# Designing a minibinder against an AhpD family protein

The target is the alkylhydroperoxidase AhpD family core domain-containing protein from Fodinibius sediminis.

Target sequence: MMNPLLQMVSYLKSSGLDPKLLELVNYRVSQINGCAYCLEMHYKEALANDEDALRLHSLPAFRECPFYTDKEKVVLEYAEILTKVASHEVKDSLVDRLKSFYSDSEIGDLTLAITLINSFNRINIAFLPTLGQYEAG

Starting minibinder sequence: QRKSLLEFALEILEEFFPDRPEEGEKFRDFIKKQKDPAKLQIAAALIVESILTSPDDSIFDFILERF

All structures and binding effects described here are computed, not measured.

## The N-terminal segment, helix 3 and outlying positions

Claim: the variant with binder changes Arg2Lys and Ala45Val binds the target about as well as the starting design. True or false?

Prediction: False; it binds far worse. In the starting design, Arg2 forms a salt bridge with target Asp109, hydrogen-bonds to target Ser14 and the Tyr11 backbone, and lies against Ser15. Binder Ala45, in helix 3, fits against target Thr111 and Leu112. The variant cannot be placed reliably on the target. Lysine keeps the charge but lacks arginine's branched hydrogen-bonding group, and valine may crowd a close fit, so either change could be responsible.

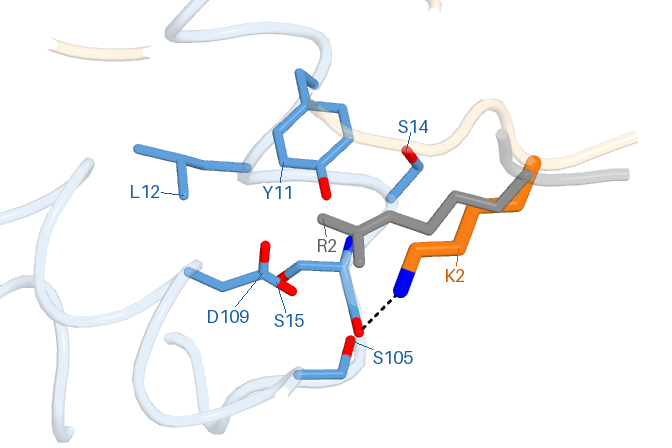
Arg2Lys near target Tyr11, Ser14, Ser15 and Asp109, with the old side chain gray, the new one orange and target residues blue. Dashes in these pictures mark polar contacts in a single prediction; a bond that most other predictions lack is treated as absent in the text.

If Pro55Gly and Phe62Glu were the only differences from the starting design, would binding remain the same?

Prediction: No, it would increase greatly, and both changes are kept. Neither binder position, 55 in a loop or 62 in helix 4, touches the target consistently before or after, so contacts do not explain the gain. A more flexible loop or a more polar helix may help the binder settle.

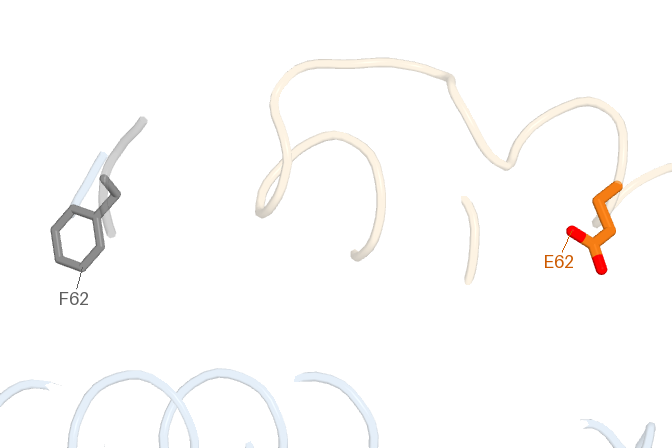
Phe62Glu, with the old binder laid onto the new pose and no target residue close enough to draw.

Does adding Leu5Ala and Thr53Ile to the best design so far do anything to binding at all?

Prediction: Yes, it weakens it greatly, and the pair is dropped. Binder Leu5, in helix 1, rests against target Tyr11 and Gly108, and its backbone hydrogen-bonds to that tyrosine. Binder Thr53 only grazes the target's Leu5, Met8 and Ser119. Alanine removes hydrophobic surface while isoleucine adds it, but the variant has no dependable bound structure to show what either does.

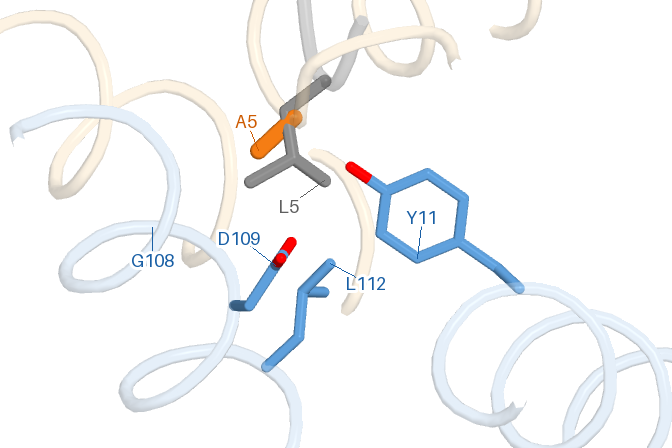
Leu5Ala beside target Tyr11, Gly108, Asp109 and Leu112.

Where does the variant with Glu23Leu and Ser50Asn land relative to the best design so far?

Prediction: Above it, so both changes are carried forward. Binder positions 23, in helix 2, and 50, in helix 3, make no lasting contact with the target in either form. The benefit is presumably indirect and cannot be assigned to one change.

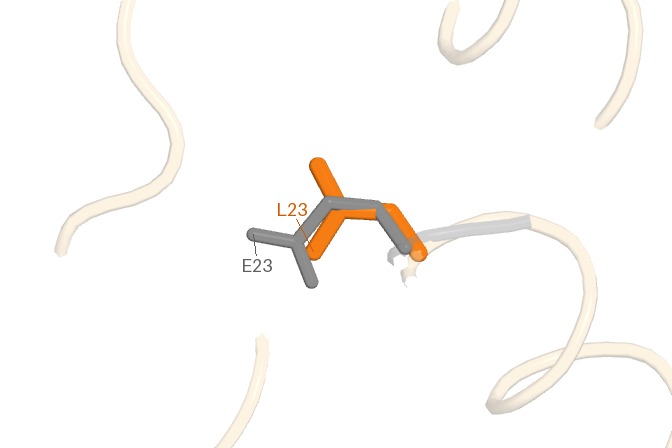
Glu23Leu, with no target residue near enough to be shown.

Claim: Leu5Ala with Thr53Ile, made on this updated design, leaves binding about equal. True or false?

Prediction: False; the variant binds far worse and is discarded. In the updated design, binder Leu5 still covers target Tyr11 and Gly108, and binder Thr53 still sits at the rim of the interface. Replacing them again leaves no convincing placement, suggesting that Leu23 and Asn50 cannot make up for the pair.

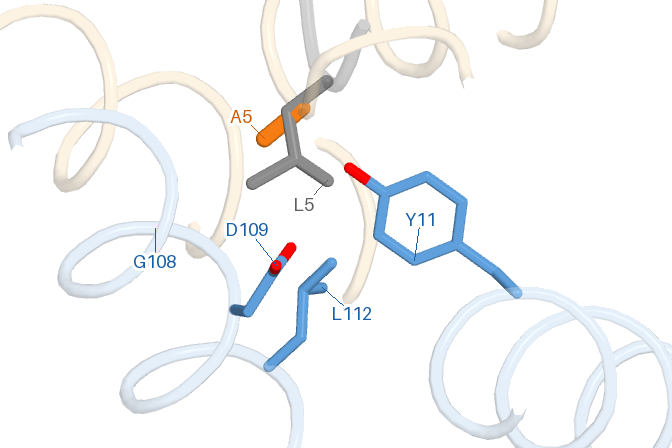
Leu5Ala with target Tyr11, Gly108, Asp109 and Leu112 around it.

## Helix 3 and the flanking contacts

If Glu49Gln and Arg66Lys were the only differences from the best design so far, would binding remain the same?

Prediction: No, it would decrease sharply, so neither is kept. Binder Glu49 lies against target Met8 and Thr115 and hydrogen-bonds to Ser119. Glutamine preserves these contacts and adds a hydrogen bond to target Thr115, but gives up the negative charge. Binder Arg66 hydrogen-bonds to the backbone of target His88, whereas lysine finds no steady partner. The lost charge, the lost bond or both may outweigh the new bond.

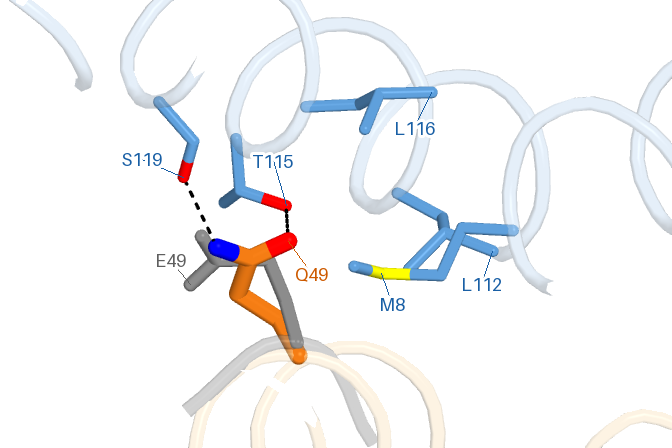
Glu49Gln among target Met8, Leu112, Thr115, Leu116 and Ser119.

Does Ala45Asn together with Glu49Gln do anything to binding at all?

Prediction: Yes, it weakens it severely, and the best design so far stands. The variant has no reliable bound arrangement. Asparagine puts a larger, polar group where binder Ala45 meets target Thr111 and Leu112. Crowding would fit the earlier valine result too, but neither change at position 45 is tested alone, and Glu49Gln may contribute here.

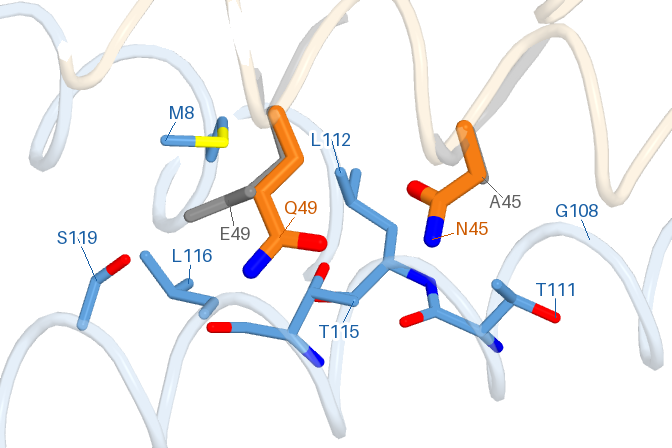
Glu49Gln and Ala45Asn, with the variant laid onto the earlier design's pose, near target Met8, Thr111, Leu112, Thr115 and Ser119.

Where does the variant with only Leu5Ala land relative to the best design so far?

Prediction: Far below it, so leucine stays. Alanine retains the backbone hydrogen bond to target Tyr11 but loses the packing against Tyr11 and Gly108. Binder Val48 also loses touch with target Met8. This change is damaging by itself, probably because leucine's bulk both covers the aromatic ring and helps seat the neighbouring helix.

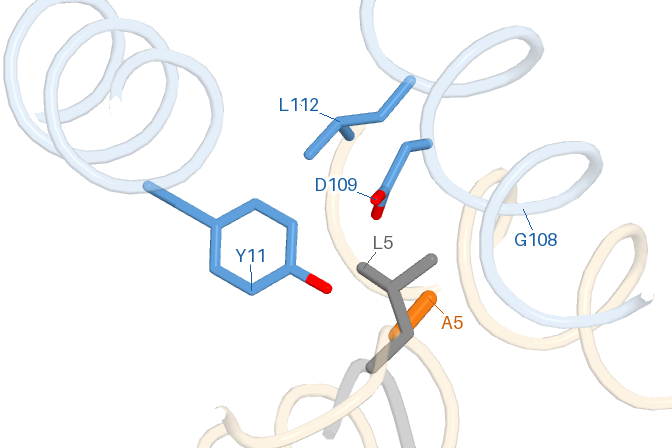
Leu5Ala facing target Tyr11, Gly108, Asp109 and Leu112.

Claim: the Leu46Lys variant and the best design so far bind the target about equally. True or false?

Prediction: False; the variant binds better and becomes the best design so far. Binder Leu46 presses against target Thr111, while lysine lightly brushes target Leu82, His88, Val90 and Thr111. No salt bridge appears, and such faint contacts explain little. A flexible chain with a water-friendly tip may simply suit this spot better than leucine.

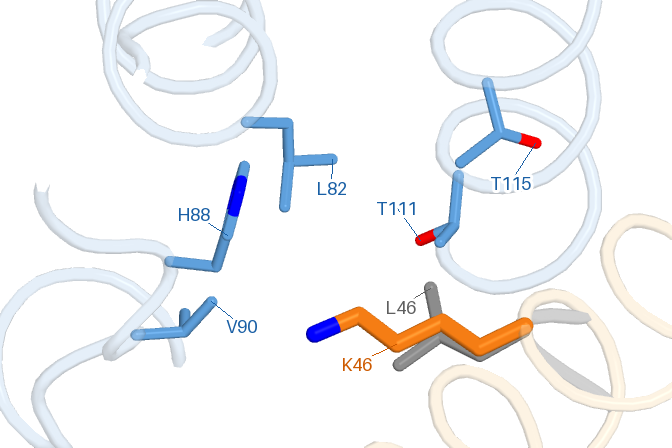
Leu46Lys near target Leu82, His88, Val90, Thr111 and Thr115.

## The start of helix 3 and the patch around target Tyr11

If Ala38Val were the only difference from the best design so far, would binding remain the same?

Prediction: No, it would decrease greatly, so alanine is retained. Binder Ala38 tucks against target Lys99 near the start of helix 3. With valine, no trustworthy complex emerges. There may be too little room for a branched side chain, and valine is also a poorer helix former.

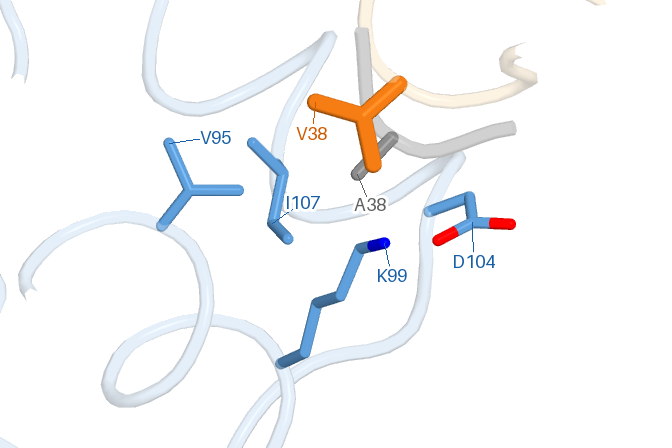
Ala38Val beside target Val95, Lys99, Asp104 and Ile107.

Does Leu5Gly combined with Gln41Ala do anything to binding at all?

Prediction: Yes, it falls far short of the best design so far, and both changes are dropped. Glycine removes the side chain that meets target Tyr11 and Gly108, while alanine shortens the one lying on target Asp104 and Ser105. The variant's position on the target is uncertain. Given the Leu5Ala result, losing leucine could be enough, leaving the cost of Gln41Ala unknown.

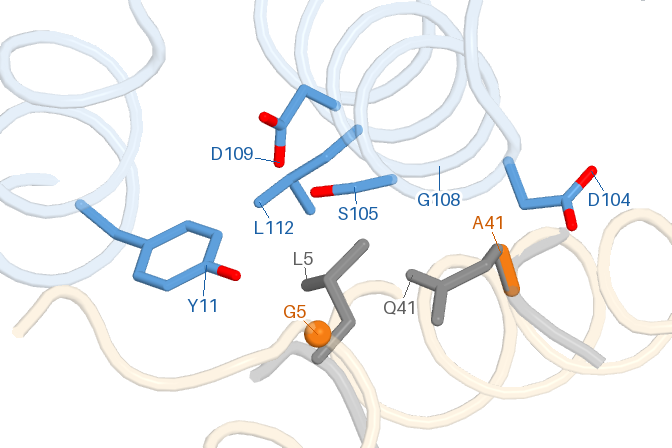
Leu5Gly and Gln41Ala near target Tyr11, Asp104, Ser105 and Gly108.

Where does the variant with Leu5Ala and Phe8Leu land relative to the best design so far?

Prediction: Below it, and it is set aside. Binder Ala5 again keeps only its backbone bond to target Tyr11. Binder Phe8 touches target Gln7 and Tyr11, but leucine reaches only the tyrosine. Along helix 3, Ala45 gains contact with target Gly108 and Glu49 with target Leu112, while Val48 loses target Met8. The drop is milder than for Leu5Ala alone, but the design now carries Lys46, so Phe8Leu cannot be credited with the difference.

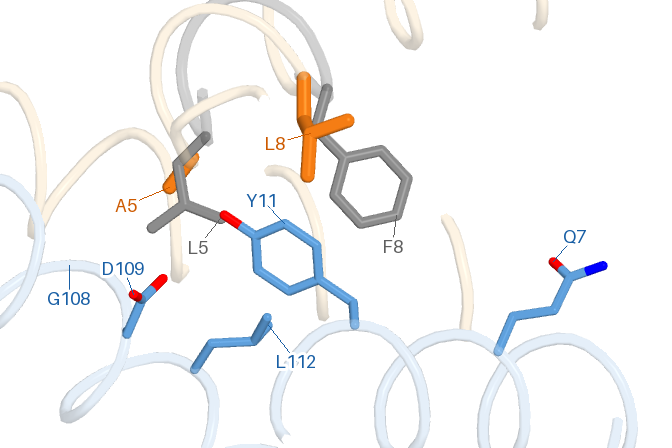
Leu5Ala and Phe8Leu beside target Gln7, Tyr11, Gly108 and Leu112.

## The two ends of helix 3

Claim: the Thr53Ile variant and the best design so far bind the target about equally. True or false?

Prediction: False; the variant binds far worse, so threonine stays. Isoleucine turns threonine's glancing touch on target Leu5, Met8 and Ser119 into firmer packing. Binder Leu52 also gains target Gln7, but binder Val48 loses target Met8. The larger, nonpolar side chain may nudge helix 3 out of its preferred seat, so added contact need not mean a better fit.

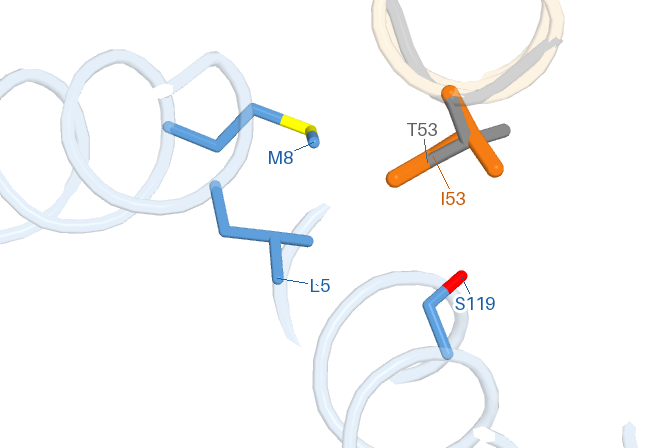
Thr53Ile next to target Leu5, Met8 and Ser119.

If Leu52Val and Thr53Ile were the only differences from the best design so far, would binding remain the same?

Prediction: No, it would decrease steeply, and neither is adopted. Binder Val52 keeps leucine's contacts with target Pro4 and Met8 and adds target Leu5, while Ile53 rests only on target Ser119. Binder Phe16 gains target Pro4, and Val48 gains target Leu112. However, binder Glu49 loses both its packing on target Met8 and its hydrogen bond to Ser119, again suggesting a displaced helix. Thr53Ile alone could account for the drop.

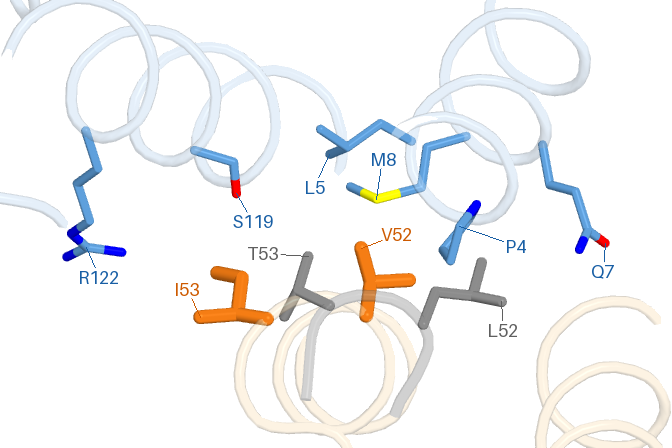
Leu52Val and Thr53Ile among target Pro4, Leu5, Gln7, Met8, Ser119 and Arg122.

Does Ala38Thr do anything to binding at all?

Prediction: Yes, it weakens it greatly relative to the best design so far, and is not kept. Where alanine touches only target Lys99, threonine also reaches Val95 and Ile107 and hydrogen-bonds to Asp104. Binder Val48 gains target Leu112 as well. These additions do not explain the loss. Threonine and valine both branch close to the backbone, so their shared outcome suggests that this position favors something small and helix-friendly.

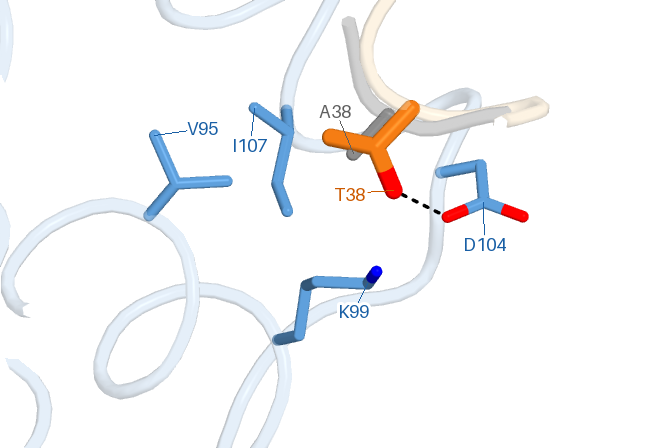
Ala38Thr among target Val95, Lys99, Asp104 and Ile107.

Where does the variant with Ala38Val and Thr53Ile land relative to the best design so far?

Prediction: Far below it, and the pair is rejected. Bulk is added at both ends of helix 3, by target Lys99 and by target Met8 and Ser119, and no credible bound structure results. Each change is harmful alone, and neither appears to offset the other.

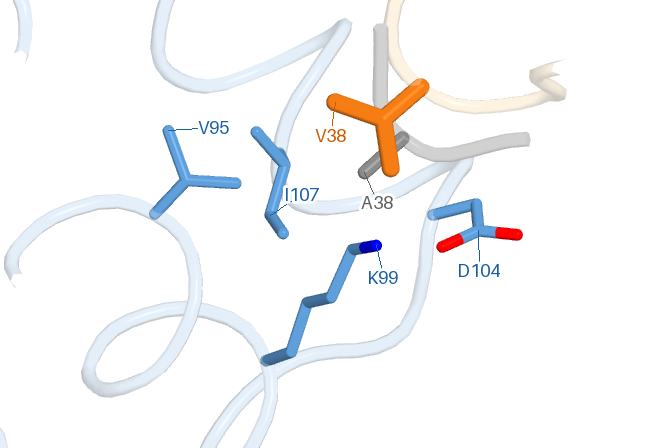
Ala38Val near target Val95, Lys99, Asp104 and Ile107.

## The whole interface

The best design overall carries Glu23Leu, Leu46Lys, Ser50Asn, Pro55Gly and Phe62Glu. It is predicted to bind far better than the start, and its interface is modelled with confidence.

Final sequence: QRKSLLEFALEILEEFFPDRPELGEKFRDFIKKQKDPAKLQIAAAKIVENILTSGDDSIFDEILERF

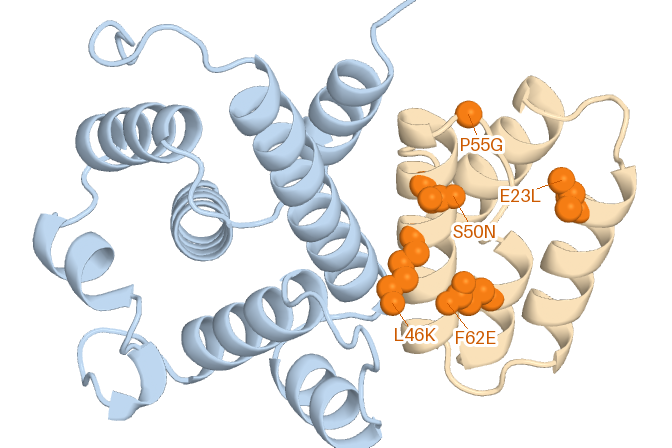
The final complex, with the target pale blue, the binder pale orange and side chains that differ from the start shown as orange spheres.

The predictions favor a binder that holds the region around target Tyr11 with its N-terminal segment. A bulky hydrophobic leucine at binder position 5 has the clearest support. Beside it, the aromatic Phe8 meets target Gln7 and Tyr11, and Arg2 supplies hydrogen bonds and a positive charge for target Asp109.

Helix 3 and the preceding loop carry the rest. Binder Asp36 and Lys39 complement the charges of target Lys99 and Asp92. The nonpolar Ile42, Ala45, Val48 and Leu52 cover target Ile107, Thr111, Leu112, Met8 and Pro4, and binder Glu49 hydrogen-bonds to target Ser119.

The predictions argue against shortening binder Leu5, putting valine or threonine in place of the small Ala38, or enlarging Thr53 to isoleucine. Keeping Arg2, Gln41, Ala45, Glu49 and Arg66 looks prudent, though that evidence comes only from paired changes. The computed gains come from leaving the main contacts intact while changing position 46 to lysine and altering positions with no steady hold on the target.